Target, the anti-sigma factor antagonist from Treponema: MTITENKSSNSLELVISGRLDTGTAPELEAKLKQIDKDTQTLYLNLQNIQYISSAGLRVVLLAHKLMLPTGGKMIIRSPSAFTKQVLEATGMDSILTVE

Starting nanobody, numbered sequentially along the chain: QVQLQESGGGLVQPGGSLRLSCAASGFTFSDYYMRWYRQAPGEEREFVAFIKPDGSYTNYADSVKGRFTISRDNGKNTLYLQMNSLKPEDTAVYFCVATDDDWRSSWGQGTQVTVSS

In silico complex, binder last:
């Protein structure tokens, strides 16, 4: 798994590649806890994610929960058809913003 | 217990100025990241300005850049927003927001700013 950071003045995009599973989810969680506090919009770009587990979904939900109390938001970008089906099956598409 | 109280809102003509204050208590103010947000009727909350705990860094929404200035006085536990060159589109309830190092945030009750001729 790789994470690429694209920062702008009010936003941060994390482009996540590979698998988001029990073995890799902790790496994303650590990154999320270290993002700059001036971040108002967090983008998780999932276009290069081939697989996401329940552990991965919990970290995606953590990203949402970090941003919500600040008045900010987390937006999921470019999930594959498979990843989108997983979000729908777990009900997360009703909680999360997907672009 | 974090407590935030905004004040200084009111009615002002276009081109006018207001200074908002946010009095903080119940926590170590100098350890907190501070923001102003605003919300017009029927709209989502909009980021306005951000300031680091020590005041060394500020950031603004593009819509207010050059007109608004966020500042803080850690000796008085007070956050400020100086608003100049006010426009009707600045009409909103303005909230101060305090965030700690663990991303825990607390919101004030808000103060109304109305800009109309």
């Amino acid at each position: 798994m790789t994470i690429t950071e694209n920062k702008s003045s009010n936003s941060l995009e994390l482009v996540i590649s590979g698998r988001l599973d029990t073995g890799t989810a902790p790496e994303l969680e650590a990154k999320l806890k270290q993002i700059d506090k001036d971040t108002q919009t967090l983008y998780l770009n999932l276009q290069n994610i081939q697989y996401i587990s329940s552990a991965g979904l919990r970290v995606v939900l953590l990203a949402h929960k970090l941003m919500l109390p600040t008045g900010g938001k987390m937006i999921i970008r470019s999930p594959s058809a498979f990843t989108k089906q997983v979000l729908e099956a777990t009900g997360m598409d009703s909680i999360l913003t997907v672009e | 217990q974090v407590q935030l109280q905004e004040s200084g809102g009111g009615l002002v003509q276009p081109g006018g100025s207001l200074r908002l204050s946010c009095a903080a208590s119940g926590f170590t103010f100098s350890d907190y990241y501070m923001r102003w947000y605003r919300q017009a009727p029927g709209e989502e909350r909009e980021f306005v300005a951000f300031i680091k705990p020590d005041g060394s860094y500020t950031n603004y929404a593009d819509s207010v850049k050059g007109r608004f200035t966020i500042s803080r006085d850690n000796g008085k536990n007070t956050l400020y927003l100086q608003m100049n060159s006010l426009k009707p589109e600045d009409t909103a309830v303005y909230f101060c927001v305090a965030t700690d190092d663990d991303w825990r945030s607390s919101w004030g009750q808000g103060t109304q700013v109305t800009v109309s001729s």

Nothing here was measured: all structures and all effects on binding are a model's predictions.

## Mutant 1: two tyrosines

Y33->N/Y57->G reduced predicted binding relative to the starting design, the initial baseline. The nanobody's Y33, in CDR1, had rested against target K37, while Y57, in CDR2, had touched target D38 and hydrogen-bonded to it. The mutant could not be placed reliably on the target. Losing both rings probably removed useful contact surface, although neither swap could be blamed individually.

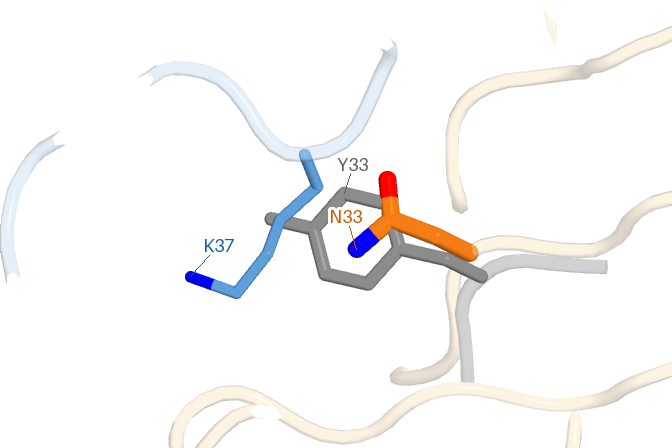
Y33->N beside target K37, with the old side chain in gray, the new one in orange and target residues in blue. Throughout, dashed lines are the polar contacts of just the one model drawn; the text follows the consensus of the predictions, so the two can differ.

## Mutant 2: a pair in CDR1

The calculation disfavored Y33->I/R35->N. In the baseline, the nanobody's R35 lay against target Q40 and hydrogen-bonded to both that residue and the backbone of K37. No dependable binding mode emerged for the mutant. Asparagine may have been too short to make these bonds, and isoleucine lacked the flat face that Y33 offered K37.

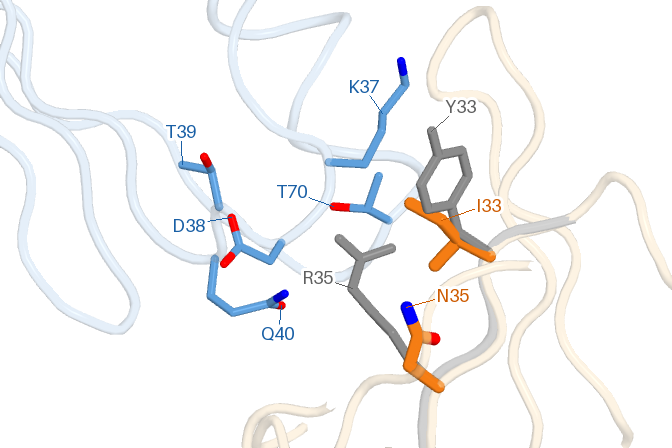
Y33->I/R35->N laid onto the baseline pose, with target K37, D38, T39, Q40 and T70.

## Mutant 3: valine at 35

R35->V had a negative predicted effect, and the nanobody's position on the target became uncertain. Valine is short and its side chain cannot form hydrogen bonds, so it could not reproduce the arginine's links to target K37 and Q40. This single swap suggested that R35 mattered in its own right.

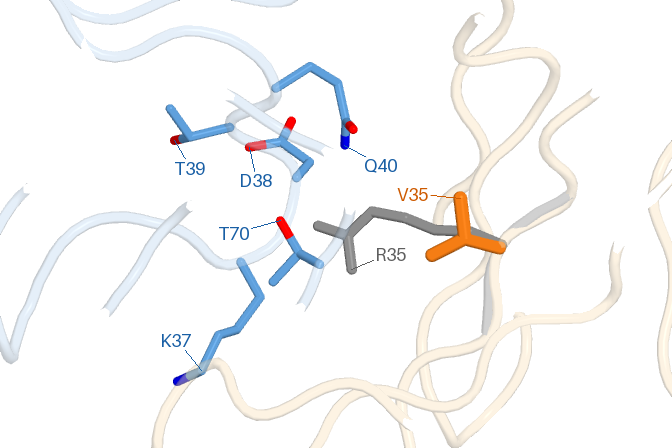
R35->V superimposed on the baseline pose near target K37, D38, T39, Q40 and T70.

## Mutant 4: valine at 50

With F50->V, predicted binding was reduced. The CDR2 phenylalanine had lain across target K37 and D38, whose side chains carry nonpolar carbons beneath their charged tips. The model found no convincing arrangement with valine, which was probably too small to cover that surface.

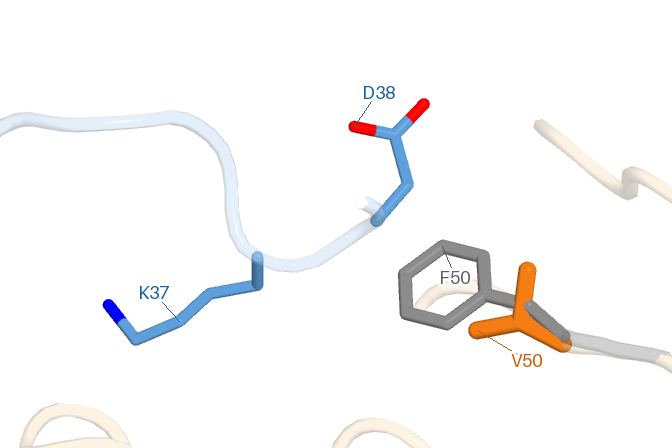
F50->V set into the baseline pose beside target K37 and D38.

## Mutant 5: tyrosine at 100

D100->Y was disfavored by the calculation and left the complex poorly defined. The CDR3 aspartate had only grazed target K37, so direct contacts explained little. Its negative charge may have complemented the lysine, or it may have helped shape the nanobody's loop.

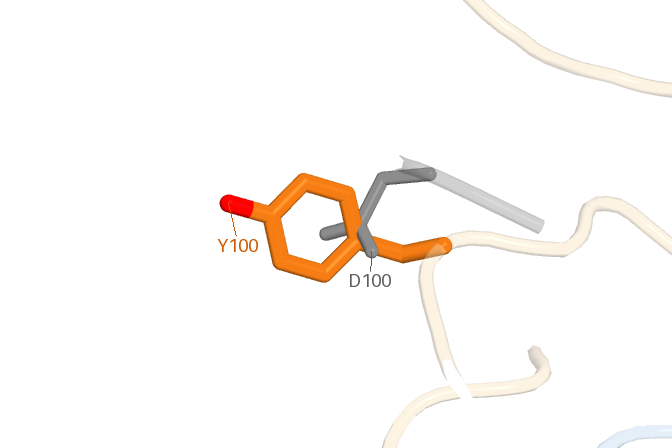
D100->Y laid onto the baseline pose, with no target residue near enough to be drawn.

## Mutant 6: tyrosine at 50

The predicted effect of F50->Y was negative. Tyrosine kept the ring that had covered target K37 and D38 and added only a hydroxyl, yet no trustworthy pose resulted. Together with the valine mutant, this suggested a close fit with little tolerance for extra length or polarity.

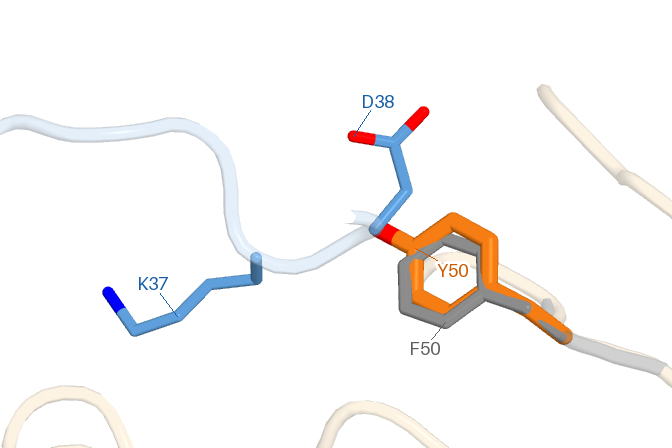
F50->Y overlaid on the baseline pose next to target K37 and D38.

## Mutant 7: aspartate at 105

S105->D reduced predicted binding. The nanobody's S105, in CDR3, had sat against target P69, and the mutant's placement was unresolved. Aspartate is larger than serine and costly to strip of water, which plausibly made it a poor neighbor for a nonpolar proline ring.

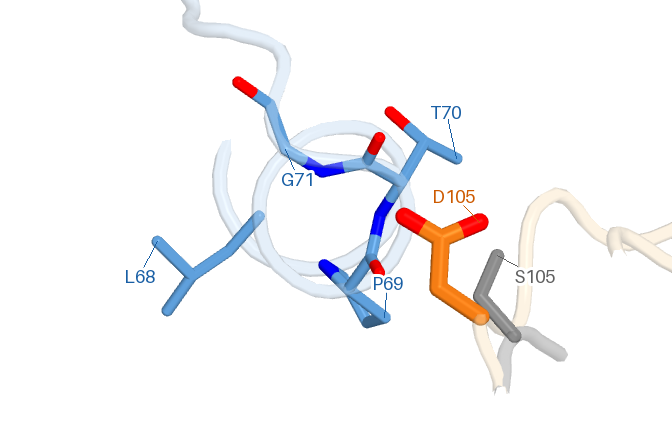
S105->D in the baseline pose, with target L68, P69, T70 and G71.

## Mutant 8: tyrosine at 105

The calculation also disfavored S105->Y. Aromatic rings often stack well on proline, but exchanging the serine beside target P69 for tyrosine gave no reliable complex. With charged and aromatic replacements both faring poorly, limited space became a likely explanation.

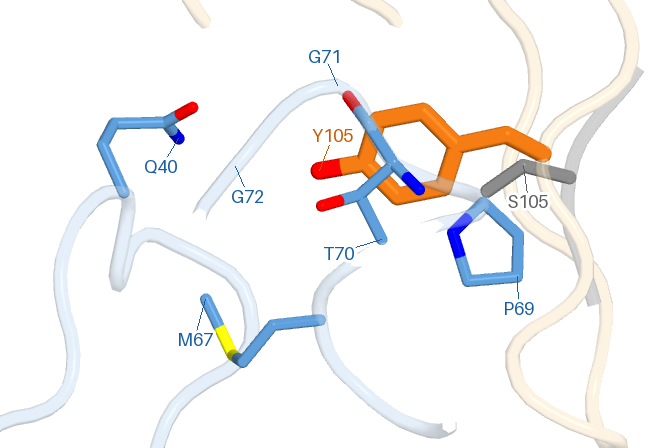
S105->Y mapped onto the baseline pose among target Q40, M67, P69, T70, G71 and G72.

## Mutant 9: asparagine at 103

For W103->N, the predicted effect was negative. The CDR3 tryptophan had bridged separate stretches of the target, touching I35, D36 and K37 in a loop and the helical residues L66, M67 and T70. A small, polar asparagine could hardly fill this partly hydrophobic site, which may explain why the model settled on no clear binding mode.

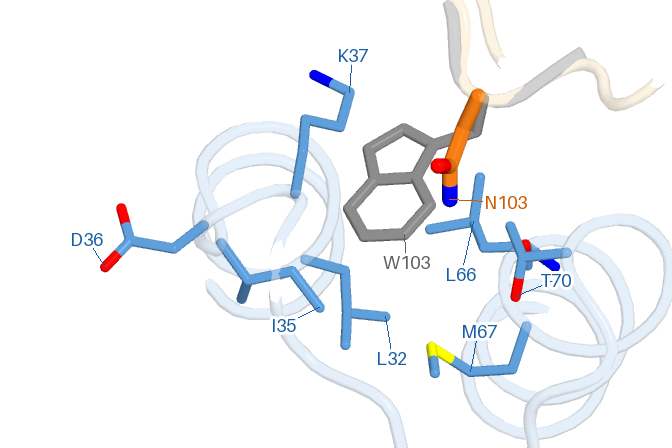
W103->N laid onto the baseline pose, with target L32, I35, D36, K37, L66, M67 and T70.

## Mutant 10: asparagine at 35

R35->N, this time with Y33 intact, reduced predicted binding and left the pose in doubt. Unlike valine, asparagine can donate hydrogen bonds, so polarity alone was evidently insufficient. Reaching target Q40 and the K37 backbone seemed to require arginine's length, and perhaps its charge.

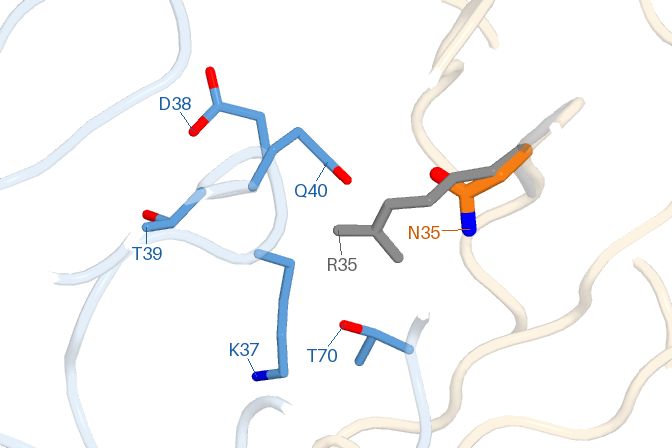
R35->N superimposed on the baseline pose near target K37, D38, T39, Q40 and T70.

## Mutant 11: tyrosine at 59

N59->Y was disfavored by the calculation. The nanobody's N59, in CDR2, had hydrogen-bonded to target N10 and the backbone of S9. The mutant could not be positioned with any certainty, possibly because a bulky ring crowded this small polar loop.

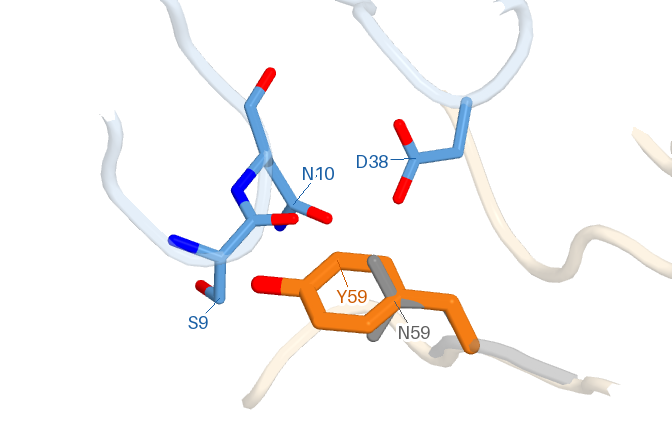
N59->Y set into the baseline pose beside target S9, N10 and D38.

## Mutant 12: positions 50 and 105

Predicted binding fell with F50->H/S105->I, and the complex was again ill-defined. Histidine offered a smaller, more polar ring where phenylalanine had covered target K37 and D38, while isoleucine added branched bulk where serine had met P69. Either swap, or both, could have been responsible.

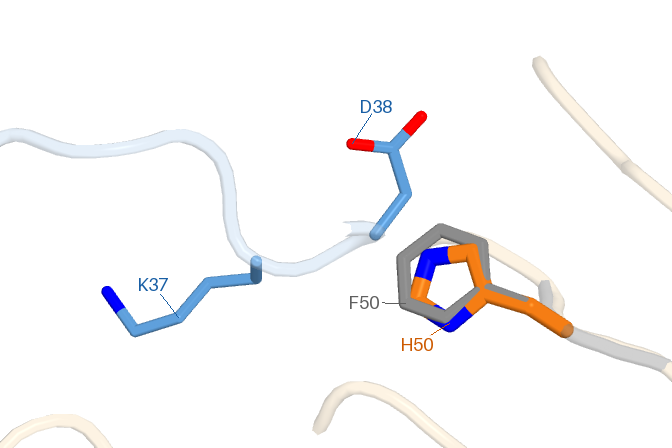
F50->H overlaid on the baseline pose next to target K37 and D38.

## Mutant 13: lysine at 57

Y57->K improved predicted binding. Where the tyrosine had touched and hydrogen-bonded to target D38, the lysine formed a salt bridge with it. The new positive charge also came near target K7, a potential source of repulsion, but the attraction to D38 apparently outweighed that cost. This mutant became the baseline.

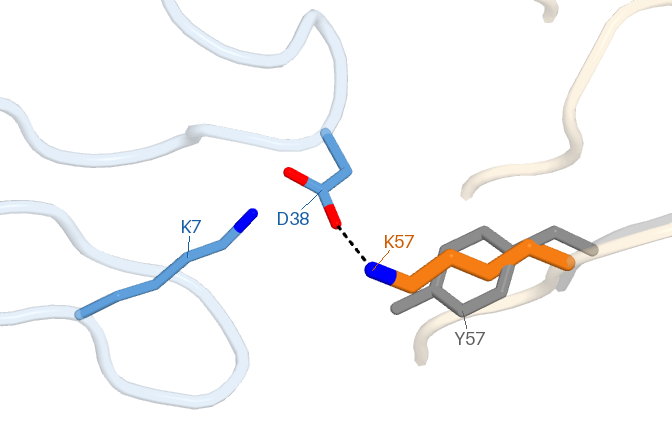
Y57->K with target K7 and D38.

## Mutant 14: serine at 59

The calculation favored N59->S. In the K57 baseline, the asparagine had hydrogen-bonded to target D38 and the S9 backbone, whereas serine only brushed N10 and D38. Elsewhere, the nanobody's framework R45 gained contact with target G71 and a hydrogen bond to the L68 backbone.

The local contacts alone did not explain the gain, but a smaller residue may have let the nanobody settle differently, consistent with the result for bulky tyrosine. S59 joined K57 in the baseline.

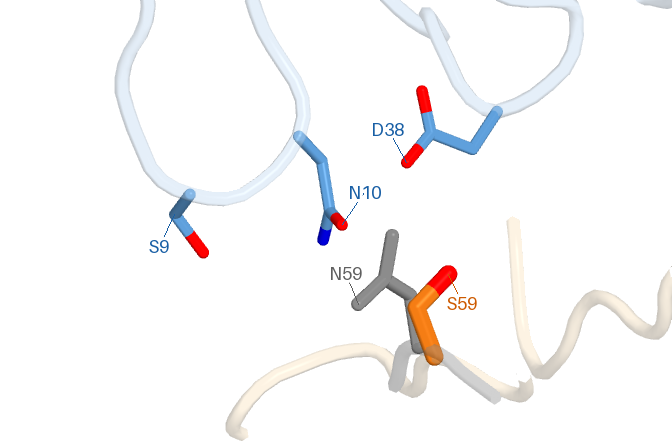
N59->S with target S9, N10 and D38.

## Mutant 15: serine at 99

T99->S had a negative predicted effect. Both side chains made only marginal contact with target T70, so the consequences of removing this CDR3 methyl group seemed indirect. The nanobody's R35 shifted its packing from target Q40 to T70, and S105 gained a hydrogen bond to the P69 backbone. However, its E44 lost a salt bridge with target K73, and R45 lost its bond to the L68 backbone. Those losses may have dominated, and the baseline kept T99.

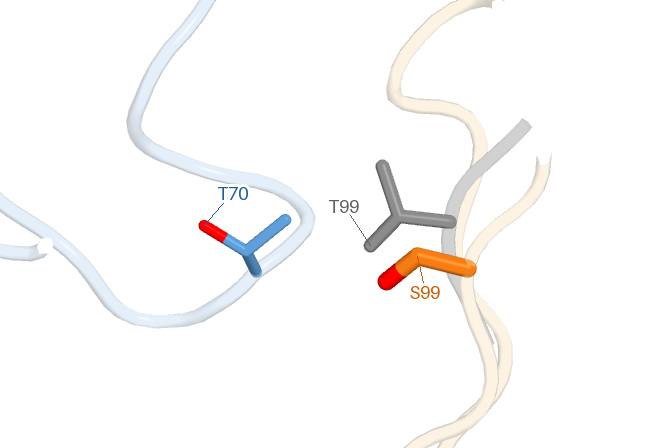
T99->S beside target T70.

## Mutant 16: leucine at 105

S105->L sharply reduced predicted binding. Leucine's hydrophobicity should have suited the serine's neighbor, target P69, yet no credible pose was found. Larger residues of quite different chemistry had now been disfavored here, which pointed to size as the constraint.

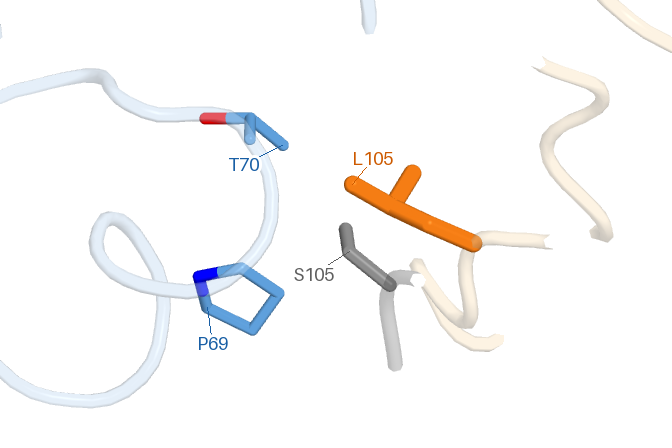
S105->L near target P69 and T70.

## Mutant 17: isoleucine at 50

The calculation strongly disfavored F50->I, leaving the nanobody's placement uncertain. Isoleucine preserved hydrophobic character but replaced the flat ring over target K37 and D38 with a branched chain. Taken with valine and tyrosine, it suggested that this site needed both phenylalanine's shape and its nonpolar edge.

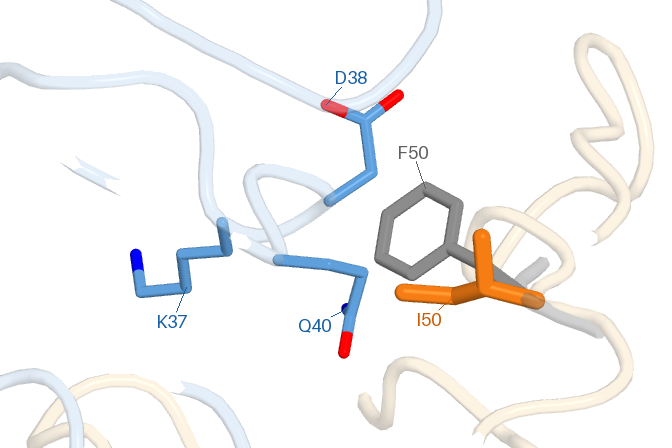
F50->I with target K37, D38 and Q40.

## Mutant 18: a pair in CDR3

W103->Y/R104->G had a large negative predicted effect and gave no well-defined complex. Tyrosine's single ring probably covered less of the site between target I35 and M67 than tryptophan had. The nanobody's R104 had made no persistent target contact, but glycine could have loosened CDR3, so the loss could not be assigned to position 103 alone.

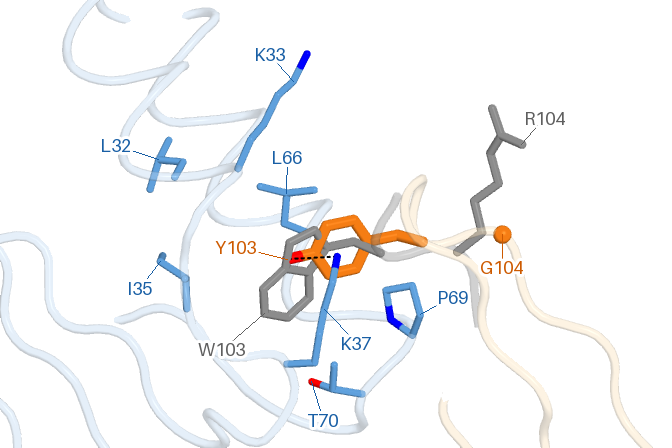
W103->Y/R104->G with target L32, K33, I35, K37, L66, P69 and T70.

## Mutant 19: positions 99 and 105

T99->S/S105->A greatly improved predicted binding. S99 still only skimmed target T70, but A105 nestled against both P69 and T70, where serine had rested on P69 alone. The nanobody's R35 also gained contact with T70. Meanwhile, its Y37 lost a hydrogen bond to target Q40, and R45 lost its contacts with L68 and G71.

Because T99->S alone had been disfavored, the comparison pointed to alanine, whose methyl group plausibly supplied nonpolar contact without crowding. Alanine was never tried with T99, so whether it needed S99 remained unknown. Both swaps were kept.

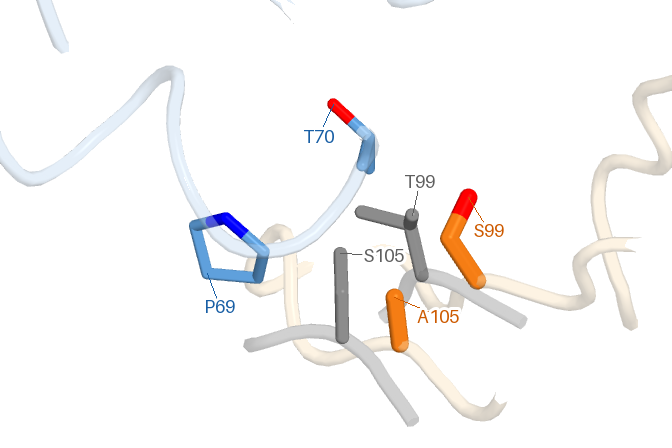
T99->S/S105->A beside target P69 and T70.

## What the target asks of a binder

The best design carried Y57->K/N59->S/T99->S/S105->A. The calculation favored it by a wide margin over the starting nanobody, although its modelled interface was only moderately certain.

Final sequence: QVQLQESGGGLVQPGGSLRLSCAASGFTFSDYYMRWYRQAPGEEREFVAFIKPDGSKTSYADSVKGRFTISRDNGKNTLYLQMNSLKPEDTAVYFCVASDDDWRASWGQGTQVTVSS

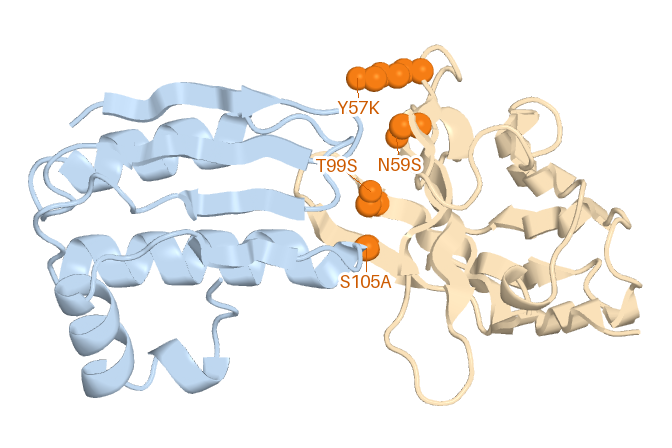
The whole final complex, with the target in pale blue, the nanobody in pale orange and the changed side chains as orange spheres.

Around the target's K37 to Q40 loop, the predictions favored a long hydrogen-bond donor at nanobody position 35 (arginine), a flat nonpolar ring at 50 (phenylalanine) and a positive charge facing D38 at 57 (lysine). Y33 and the D101 backbone also met target K37. A small polar residue suited position 59: in the final model, S59 and the Y60 backbone both hydrogen-bonded to target N10.

Toward target L66 to G72, the predictions favored the broad ring of W103 and a very small side chain at 105, with alanine preferred when paired with S99. Framework Y37 and W107 supported this side through hydrogen bonds to the target's backbone, though neither was varied.

The calculations argued against shortening R35, replacing F50, shrinking W103, and adding bulk at 59, 100 or 105. Overall, they favored keeping the large central side chains while tuning charge and size around them.